Target, the DNA polymerase beta subunit from Desulfobacterales: MNISQKNLATYRETARKKENAAKEQIQYRYKKAWKTAYNLSKILKEEFHVTETFVFGSLGYLRPELFHMHSDIDIAVRGLDHKKYYSAVARLMDCDFEVDLIMMDFASNKLRQRIEKEGILL

Starting nanobody binder, numbered sequentially along the chain: EVQLVESGGGLVQPGGSLRLSCAASGSISRILIMAWYRQAPGKGRELVAGIVNTGGTDYADSVKGRFTISRDNAKNTLYLQMNSLRPEDTAVYYCAFLILLRGADYPTDYWGQGTLVTVSS

Predicted structure:
């Protein structure tokens, strides 16, 4: 057994453990993000009287590995009074994630259609 | 409590077809996501195909054009039609649903037990 081969095998084992730990962290954060997103939807419906809430973007994909440690929660809504937009944003910032809030009525036609076809309605 | 019941796995020749089914039972308020994952020996679990409650679908590049995901919302049942099967499709296939249970505060994921698909000549 040669020392270079033994050192390389040890390095590869350490790299695998690090990769697995990173994947577990992403999965945990993805699940936490879903809990958060659903709670934010309840706030928007109850406190701001929105009629529909969609999740889209990286959290809306079915691939948790695409939801990185710095990924935002992307939420789109219908029925939010535009005068209350900044109050809603401020209310949603009270969580561990950055939240992007889109009003469907003011989104581009392309973005609105994508959210309607591919987003997750809460 | 939710139970996911899978069926349809088995042994098939290359070029053959299989149809997987997954039915959910329990006190379900809403199903937000339905998906098929697979795990080949020595590899991580990967998304095969998924469908969200608005109807949007997503497929792994390796199965596009060969696999079709579909659902029957009245039966809370998910399907995967697998055509033109290849040896590299050999894996344990899992269904997974993101479900809001009646009375729950937030949705959680539920998984089937897995069904083995073997593609071998």
């Amino acid at each position: 057994m040669n020392i270079s081969q033994k050192n390389l095998a040890t390095y590869r084992e350490t790299a695998r453990k690090k990769e697995n730990a990173a994947k577990e962290q992403i999965q945990y954060r993805y699940k936490k993000a879903w809990k958060t997103a659903y709670n934010l939807s309840k706030i928007l419906k109850e406190e701001f009287h929105v009629t529909e809430t969609f999740v889209f973007g990286s959290l809306g994909y079915l691939r948790p590995e695409l939801f990185h440690m710095h990924s935002d929660i992307d939420i789109a809504v219908r029925g939010l009074d535009h005068k209350k937009y900044y109050s809603a944003v401020a209310r949603l910032m009270d969580c561990d994630f950055e939240v992007d809030l889109i009003m469907m009525d003011f989104a581009s036609n392309k973005l609105r259609q994508r959210i309607e076809k591919e987003g997750i309605l809460l | 409590e939710v139970q996911l019941v899978e069926s349809g796995g088995g042994l098939v020749q290359p070029g053959g077809s299989l149809r997987l089914s997954c039915a959910a039972s329990g006190s379900i308020s809403r199903i937000l996501i339905m998906a098929w994952y697979r795990q080949a020996p020595g590899k991580g679990r990967e998304l095969v195909a998924g469908i969200v409650n608005t109807g949007g679908t997503d497929y792994a590049d390796s199965v596009k054009g060969r696999f079709t995901i579909s659902r029957d919302n009245a039966k809370n049942t998910l399907y995967l039609q697998m055509n033109s099967l290849r040896p590299e499709d050999t894996a344990v296939y899992y269904c997974a649903f993101l479900i809001l249970l009646r009375g729950a505060d937030y949705p959680t994921d539920y998984w089937g037990q897995g069904t083995l698909v073997t593609v071998s000549s």

All structures and binding effects here are computed predictions, not measurements.

## Variant 1

Problem: Is my colleague right that mutating the binder's Y to W at position 59, Y to V at 106 and D to G at 109 weakens binding?

Solution: Yes, predicted binding falls far below that of the parent, here the starting design. The variant cannot be placed reliably. Glycine cannot keep D109's salt bridge to target K31, and valine offers less surface than Y106 to target K35 and Y38, so both may contribute.

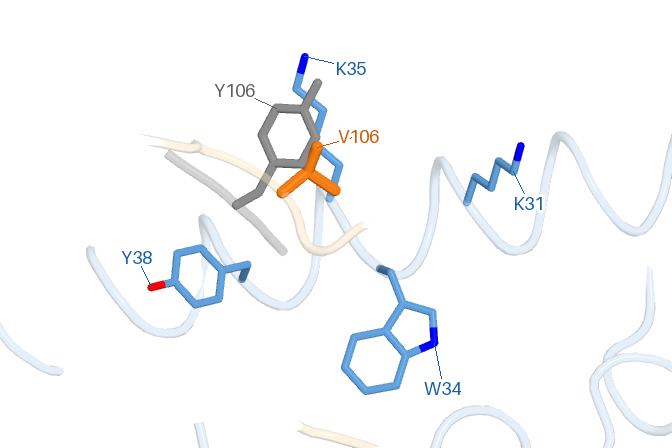
Y to V at position 106 near target K35 and Y38, with the old side chain gray, the new one orange and target residues blue. Dashes in these pictures mark polar contacts in a single prediction; the text goes by what most predictions agree on, which may be fewer bonds.

## Variant 2

Problem: How do R to S at position 30, I to V at 33 and V to T at 52 affect the bound state?

Solution: It is predicted to be destabilised. S30 loses arginine's hydrogen bonds to the backbone of target L121 and L122. T52 trades packing against target L62 and I120 for a hydrogen bond to the G119 backbone, apparently without making up the losses. V33 keeps isoleucine's partners.

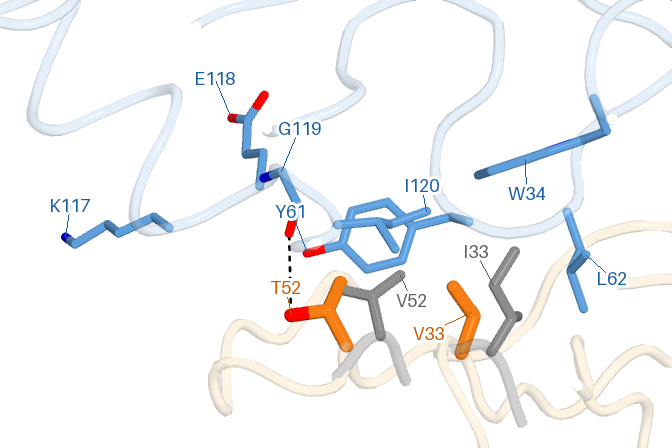
V to T at position 52 and I to V at 33, near target L62, G119 and I120.

## Variant 3

Problem: Are G to H at position 56, D to A at 58 and P to A at 107 likely to hurt the interaction?

Solution: Yes, the predicted harm is large, and no dependable pose emerges. A58 cannot form the parent's salt bridge with target R63, and histidine may crowd the spot where G56 makes a backbone hydrogen bond with target K117.

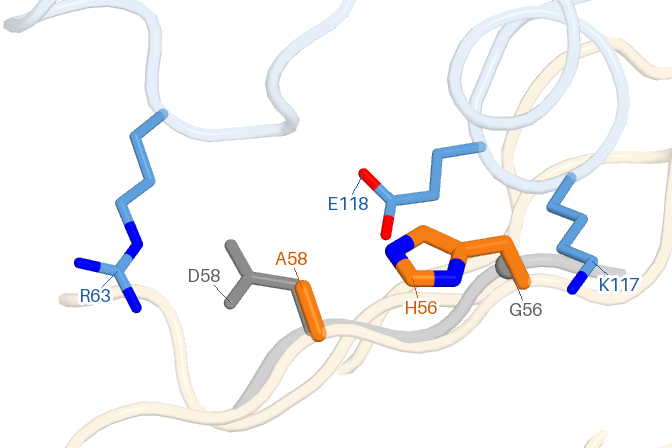
G to H at position 56 and D to A at 58, laid onto the parent's pose near target R63 and K117.

## Variant 4

Problem: With Y to F at position 59, Y to R at 106 and P to L at 107, does the variant bind less or more avidly than the parent?

Solution: Less avidly, by prediction. Y106 lay against target K35 and Y38, whereas R106 only grazes Y38. F59 keeps its backbone bond to target R63, and L107 reaches target W34 as well as Y38. Losing the aromatic ring at 106 or proline's rigidity may outweigh that gain.

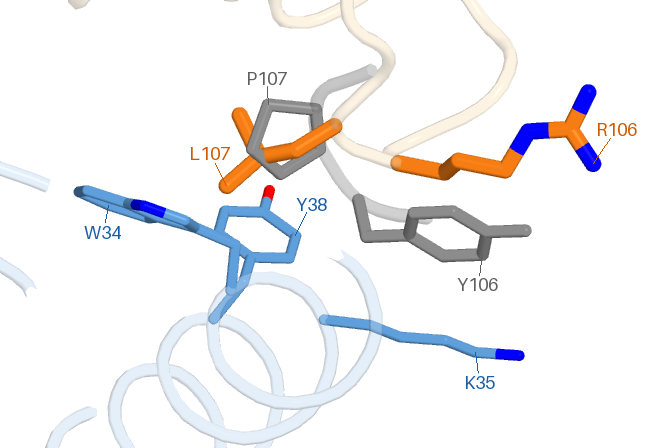
P to L at position 107 and Y to R at 106, near target W34, K35 and Y38.

## Variant 5

Problem: Is it true, as my colleague thinks, that N to G at position 53, T to S at 54 and Y to D at 106 give poorer binding?

Solution: Yes, far poorer binding is predicted, with the pose uncertain. In the parent, N53 and T54 hydrogen-bond to the target backbone at L121, K117 and G119. Trimming them may loosen this loop, while aspartate lacks Y106's broad packing face.

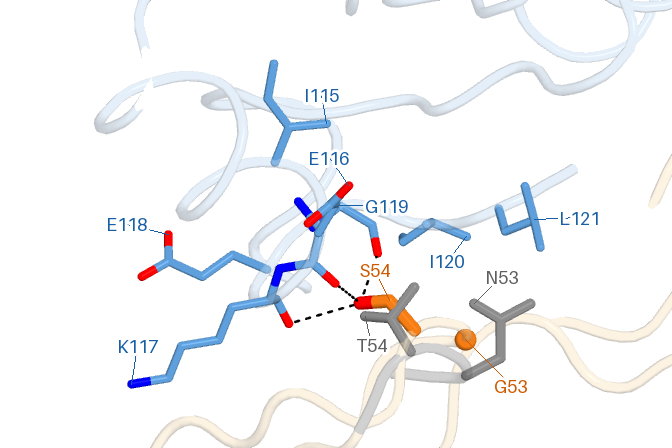
T to S at position 54 and N to G at 53, near target K117, G119 and L121.

## Variant 6

Problem: How would you characterise the impact of V to S at position 52, T to S at 54 and D to T at 58?

Solution: The modelled bound state is destabilised. S52 bonds to the target's G119 backbone but abandons the hydrophobic L62 and I120. S54 loses threonine's hydrogen bonds, and T58 loses the salt bridge to target R63. One new polar contact seems too little compensation.

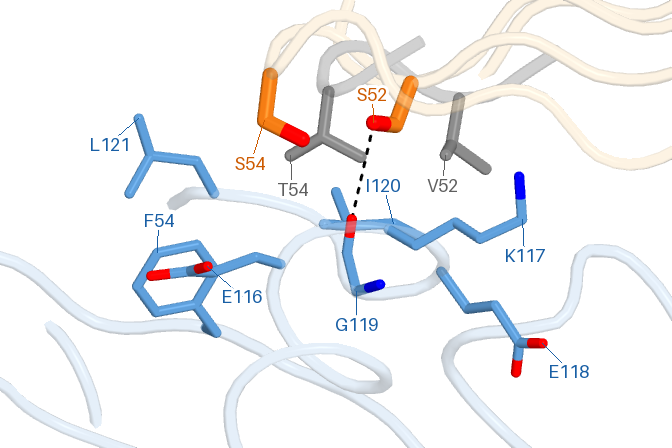
T to S at position 54 and V to S at 52, near target K117, G119 and I120.

## Variant 7

Problem: Could you tell me whether L to A at position 32, I to P at 33 and D to A at 58 hurt the interaction?

Solution: Yes, they are expected to hurt it badly, and the variant finds no convincing position. The charge facing target R63 is gone again, and proline may distort the backbone where I33 rests on target L62 and I120.

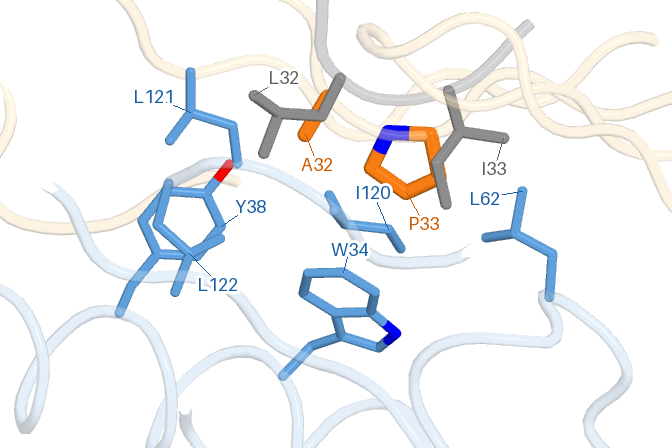
I to P at position 33 and L to A at 32, near target W34, L62 and I120.

## Variant 8

Problem: Do I to R at position 33, D to N at 105 and Y to R at 106 make binding less or more avid?

Solution: More avid, by prediction, and this variant becomes the parent. R33 preserves the packing against target L62 and I120 while adding hydrogen bonds to target Y30 and the Y61 backbone. Arginine's long stem and polar tip plausibly suit this mixed site, though its effect is not isolated. Binder D109 also gains a bond to target Y30, while N105 stays peripheral. The gain comes despite R106 lying near the like-charged target K35 and binder Y37 losing its bond to target L62.

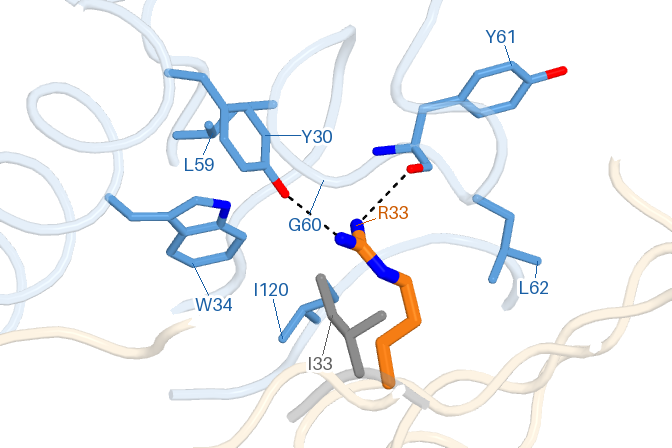
I to R at position 33, near target Y30, Y61, L62 and I120.

## Variant 9

Problem: My colleague expects R to V at position 33, T to N at 54 and R to D at 106 to weaken binding. Do you agree?

Solution: Yes, predicted binding is much weaker. V33 still meets target L62 and I120, but arginine's hydrogen bonds vanish, as does binder D109's bond to target Y30. N54 exchanges packing against target F54 for a bond to the E116 backbone. Placing a negative D106 against target K35 does not rescue the variant.

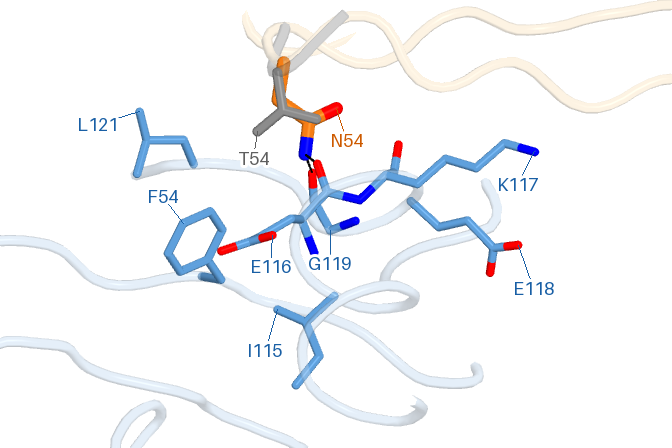
T to N at binder position 54, near target F54, E116 and G119.

## Variant 10

Problem: What do G to F at position 50, V to F at 52 and G to S at 56 do to the bound state?

Solution: It is strongly destabilised in the prediction. F50 gains packing against target L62, F52 keeps valine's partners, and S56 bonds to the target's K117 backbone. Yet binder T54 loses its packing on target F54 and its bond to G119, and binder L32 no longer rests on target I120. The added bulk may displace these neighbours.

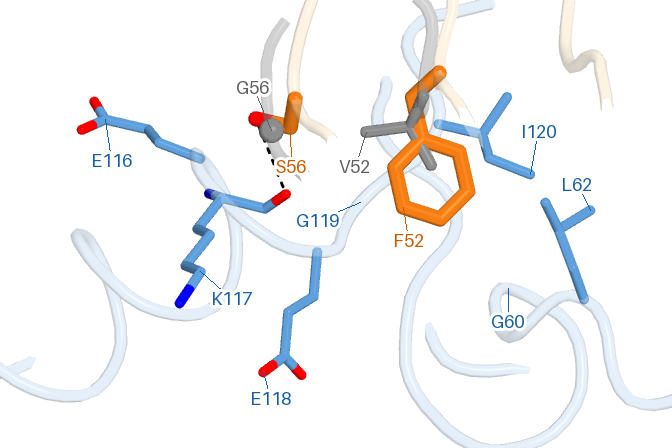
V to F at position 52 and G to S at 56, near target L62, K117 and I120.

## Variant 11

Problem: Would V to I at position 52, A to V at 104 and P to D at 107 harm the interaction?

Solution: Yes, severe harm is predicted, with no trustworthy pose to inspect. The parent's P107 sits against target W34 and Y38, an aromatic surface that probably suits a charged aspartate poorly. The two milder mutations may also contribute.

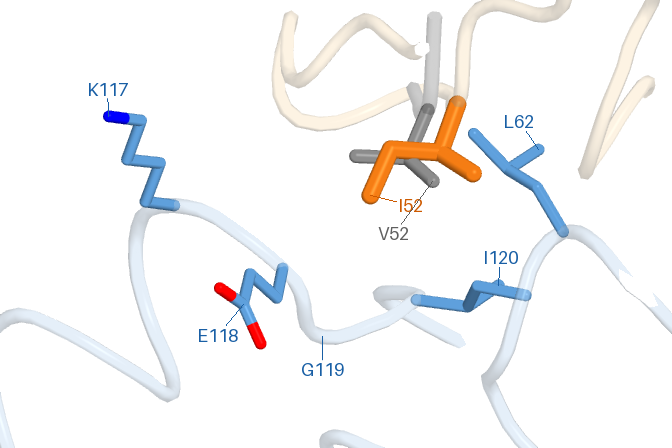
V to I at position 52, near target L62, E118 and I120.

## Variant 12

Problem: May I ask whether the variant with T to D at position 54, T to R at 57 and P to M at 107 binds less or more avidly?

Solution: Far less avidly, by prediction, and its placement is unresolved. Aspartate brings charge where T54 meets target F54, and flexible methionine may not hold the loop against target W34 and Y38 as proline does.

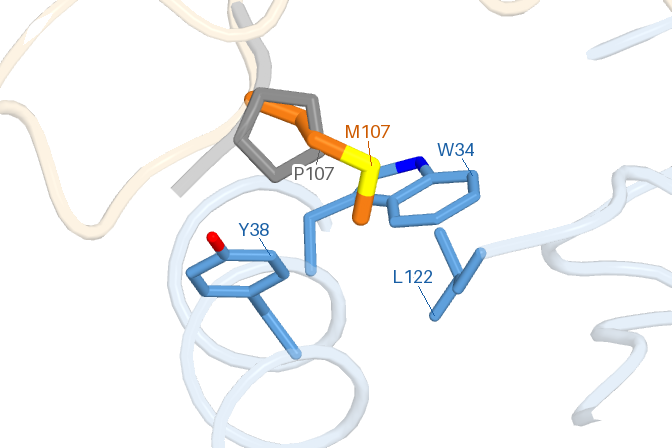
P to M at position 107, laid onto the parent's pose near target W34 and Y38.

## Variant 13

Problem: Is my colleague correct that Y to P at position 59, L to Y at 100 and P to S at 107 reduce binding?

Solution: Yes, the computed drop is large, and no clear pose results. L100 and P107 both lean on target Y38 in the parent, so a bulkier tyrosine and a polar serine may spoil that fit. Proline at 59 could also strain the binder's backbone.

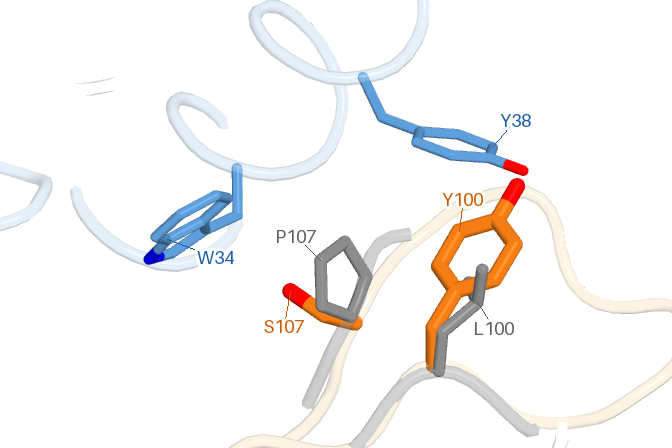
P to S at position 107 and L to Y at 100, laid onto the parent's pose near target W34 and Y38.

## Variant 14

Problem: How does the bound state respond to V to L at position 52, G to Q at 56 and L to Y at 100?

Solution: It is predicted to be greatly destabilised. All three mutations add bulk, respectively beside target L62, K117 and Y38 in the parent. Crowding is plausible, but the pose is too uncertain to show it.

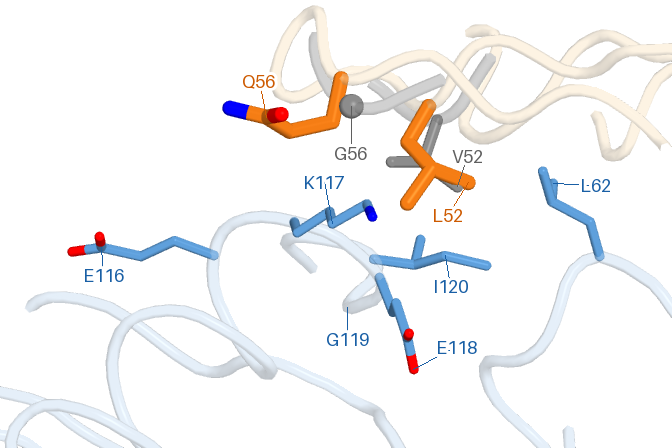
V to L at position 52 and G to Q at 56, near target L62, K117 and I120.

## Variant 15

Problem: Are I to S at position 51, Y to F at 59 and R to K at 106 likely to hurt the interaction?

Solution: No, they are predicted to help, and this variant becomes the parent. K106 still lies against target K35, but without arginine's close approach of like charges, which may ease repulsion. F59 makes a backbone hydrogen bond to target R63, while S51, like isoleucine, only brushes target L62. No single mutation can take the credit.

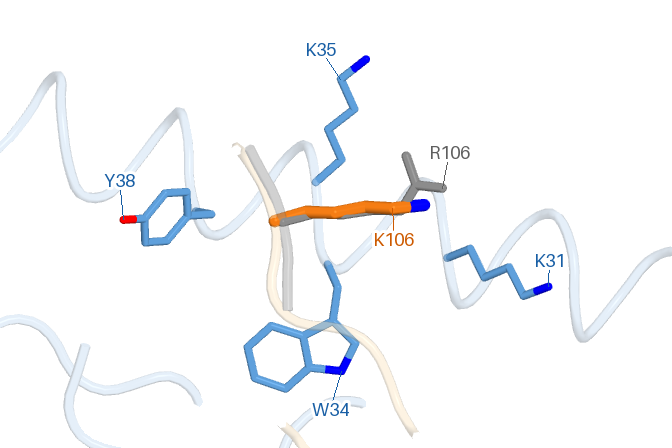
R to K at position 106, near target K35 and Y38.

## Variant 16

Problem: With R to F at position 30, L to V at 100 and P to V at 107, is binding less or more avid than the parent's?

Solution: Predicted binding is far less avid. F30 loses arginine's bond to the target's L121 backbone and its packing on L122, a likely cost. Both valines keep their predecessors' aromatic partners, but binder K106 no longer rests on target K35.

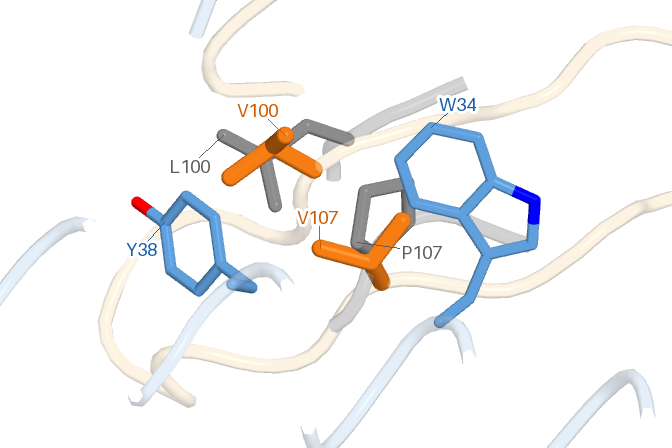
P to V at position 107 and L to V at 100, near target W34 and Y38.

## What the predictions favor

Variant 15 is the best design, with far better predicted binding than the start. It carries I to R at position 33, I to S at 51, Y to F at 59, D to N at 105 and Y to K at 106.

Its sequence: EVQLVESGGGLVQPGGSLRLSCAASGSISRILRMAWYRQAPGKGRELVAGSVNTGGTDFADSVKGRFTISRDNAKNTLYLQMNSLRPEDTAVYYCAFLILLRGANKPTDYWGQGTLVTVSS

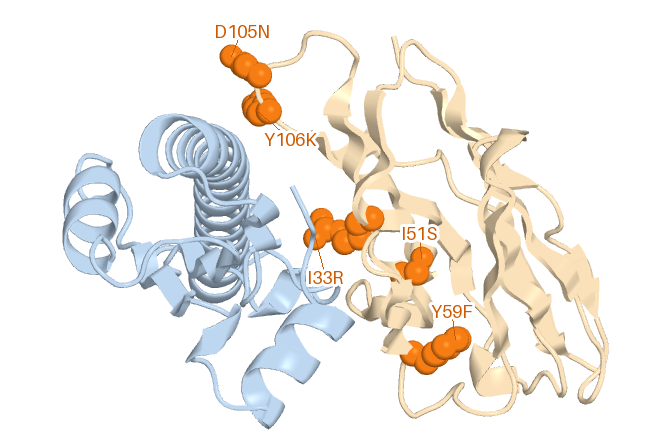
The final complex, with the target pale blue, the binder pale orange and side chains that differ from the start as orange spheres.

Because mutations always come in threes, preferences at single positions are inferred. Around target L62 and I120, the predictions favor a compact hydrophobic V52 and an R33 that both packs and hydrogen-bonds. They favor binder R30, N53 and T54 for bonding to the target backbone at G119 and L121, and an acidic D58 opposite target R63. Target W34 and Y38 suit the nonpolar L98, L100 and P107, with the binder's K106 alongside on target K35 and its D109 bonded to target Y30.

The predictions disfavor added bulk at 56, larger or polar residues at 52, aspartate at 106, and removing the charge at 30 or 58. Every variant that replaces T54, L100 or P107 also fares worse, even when the replacement keeps or adds contacts.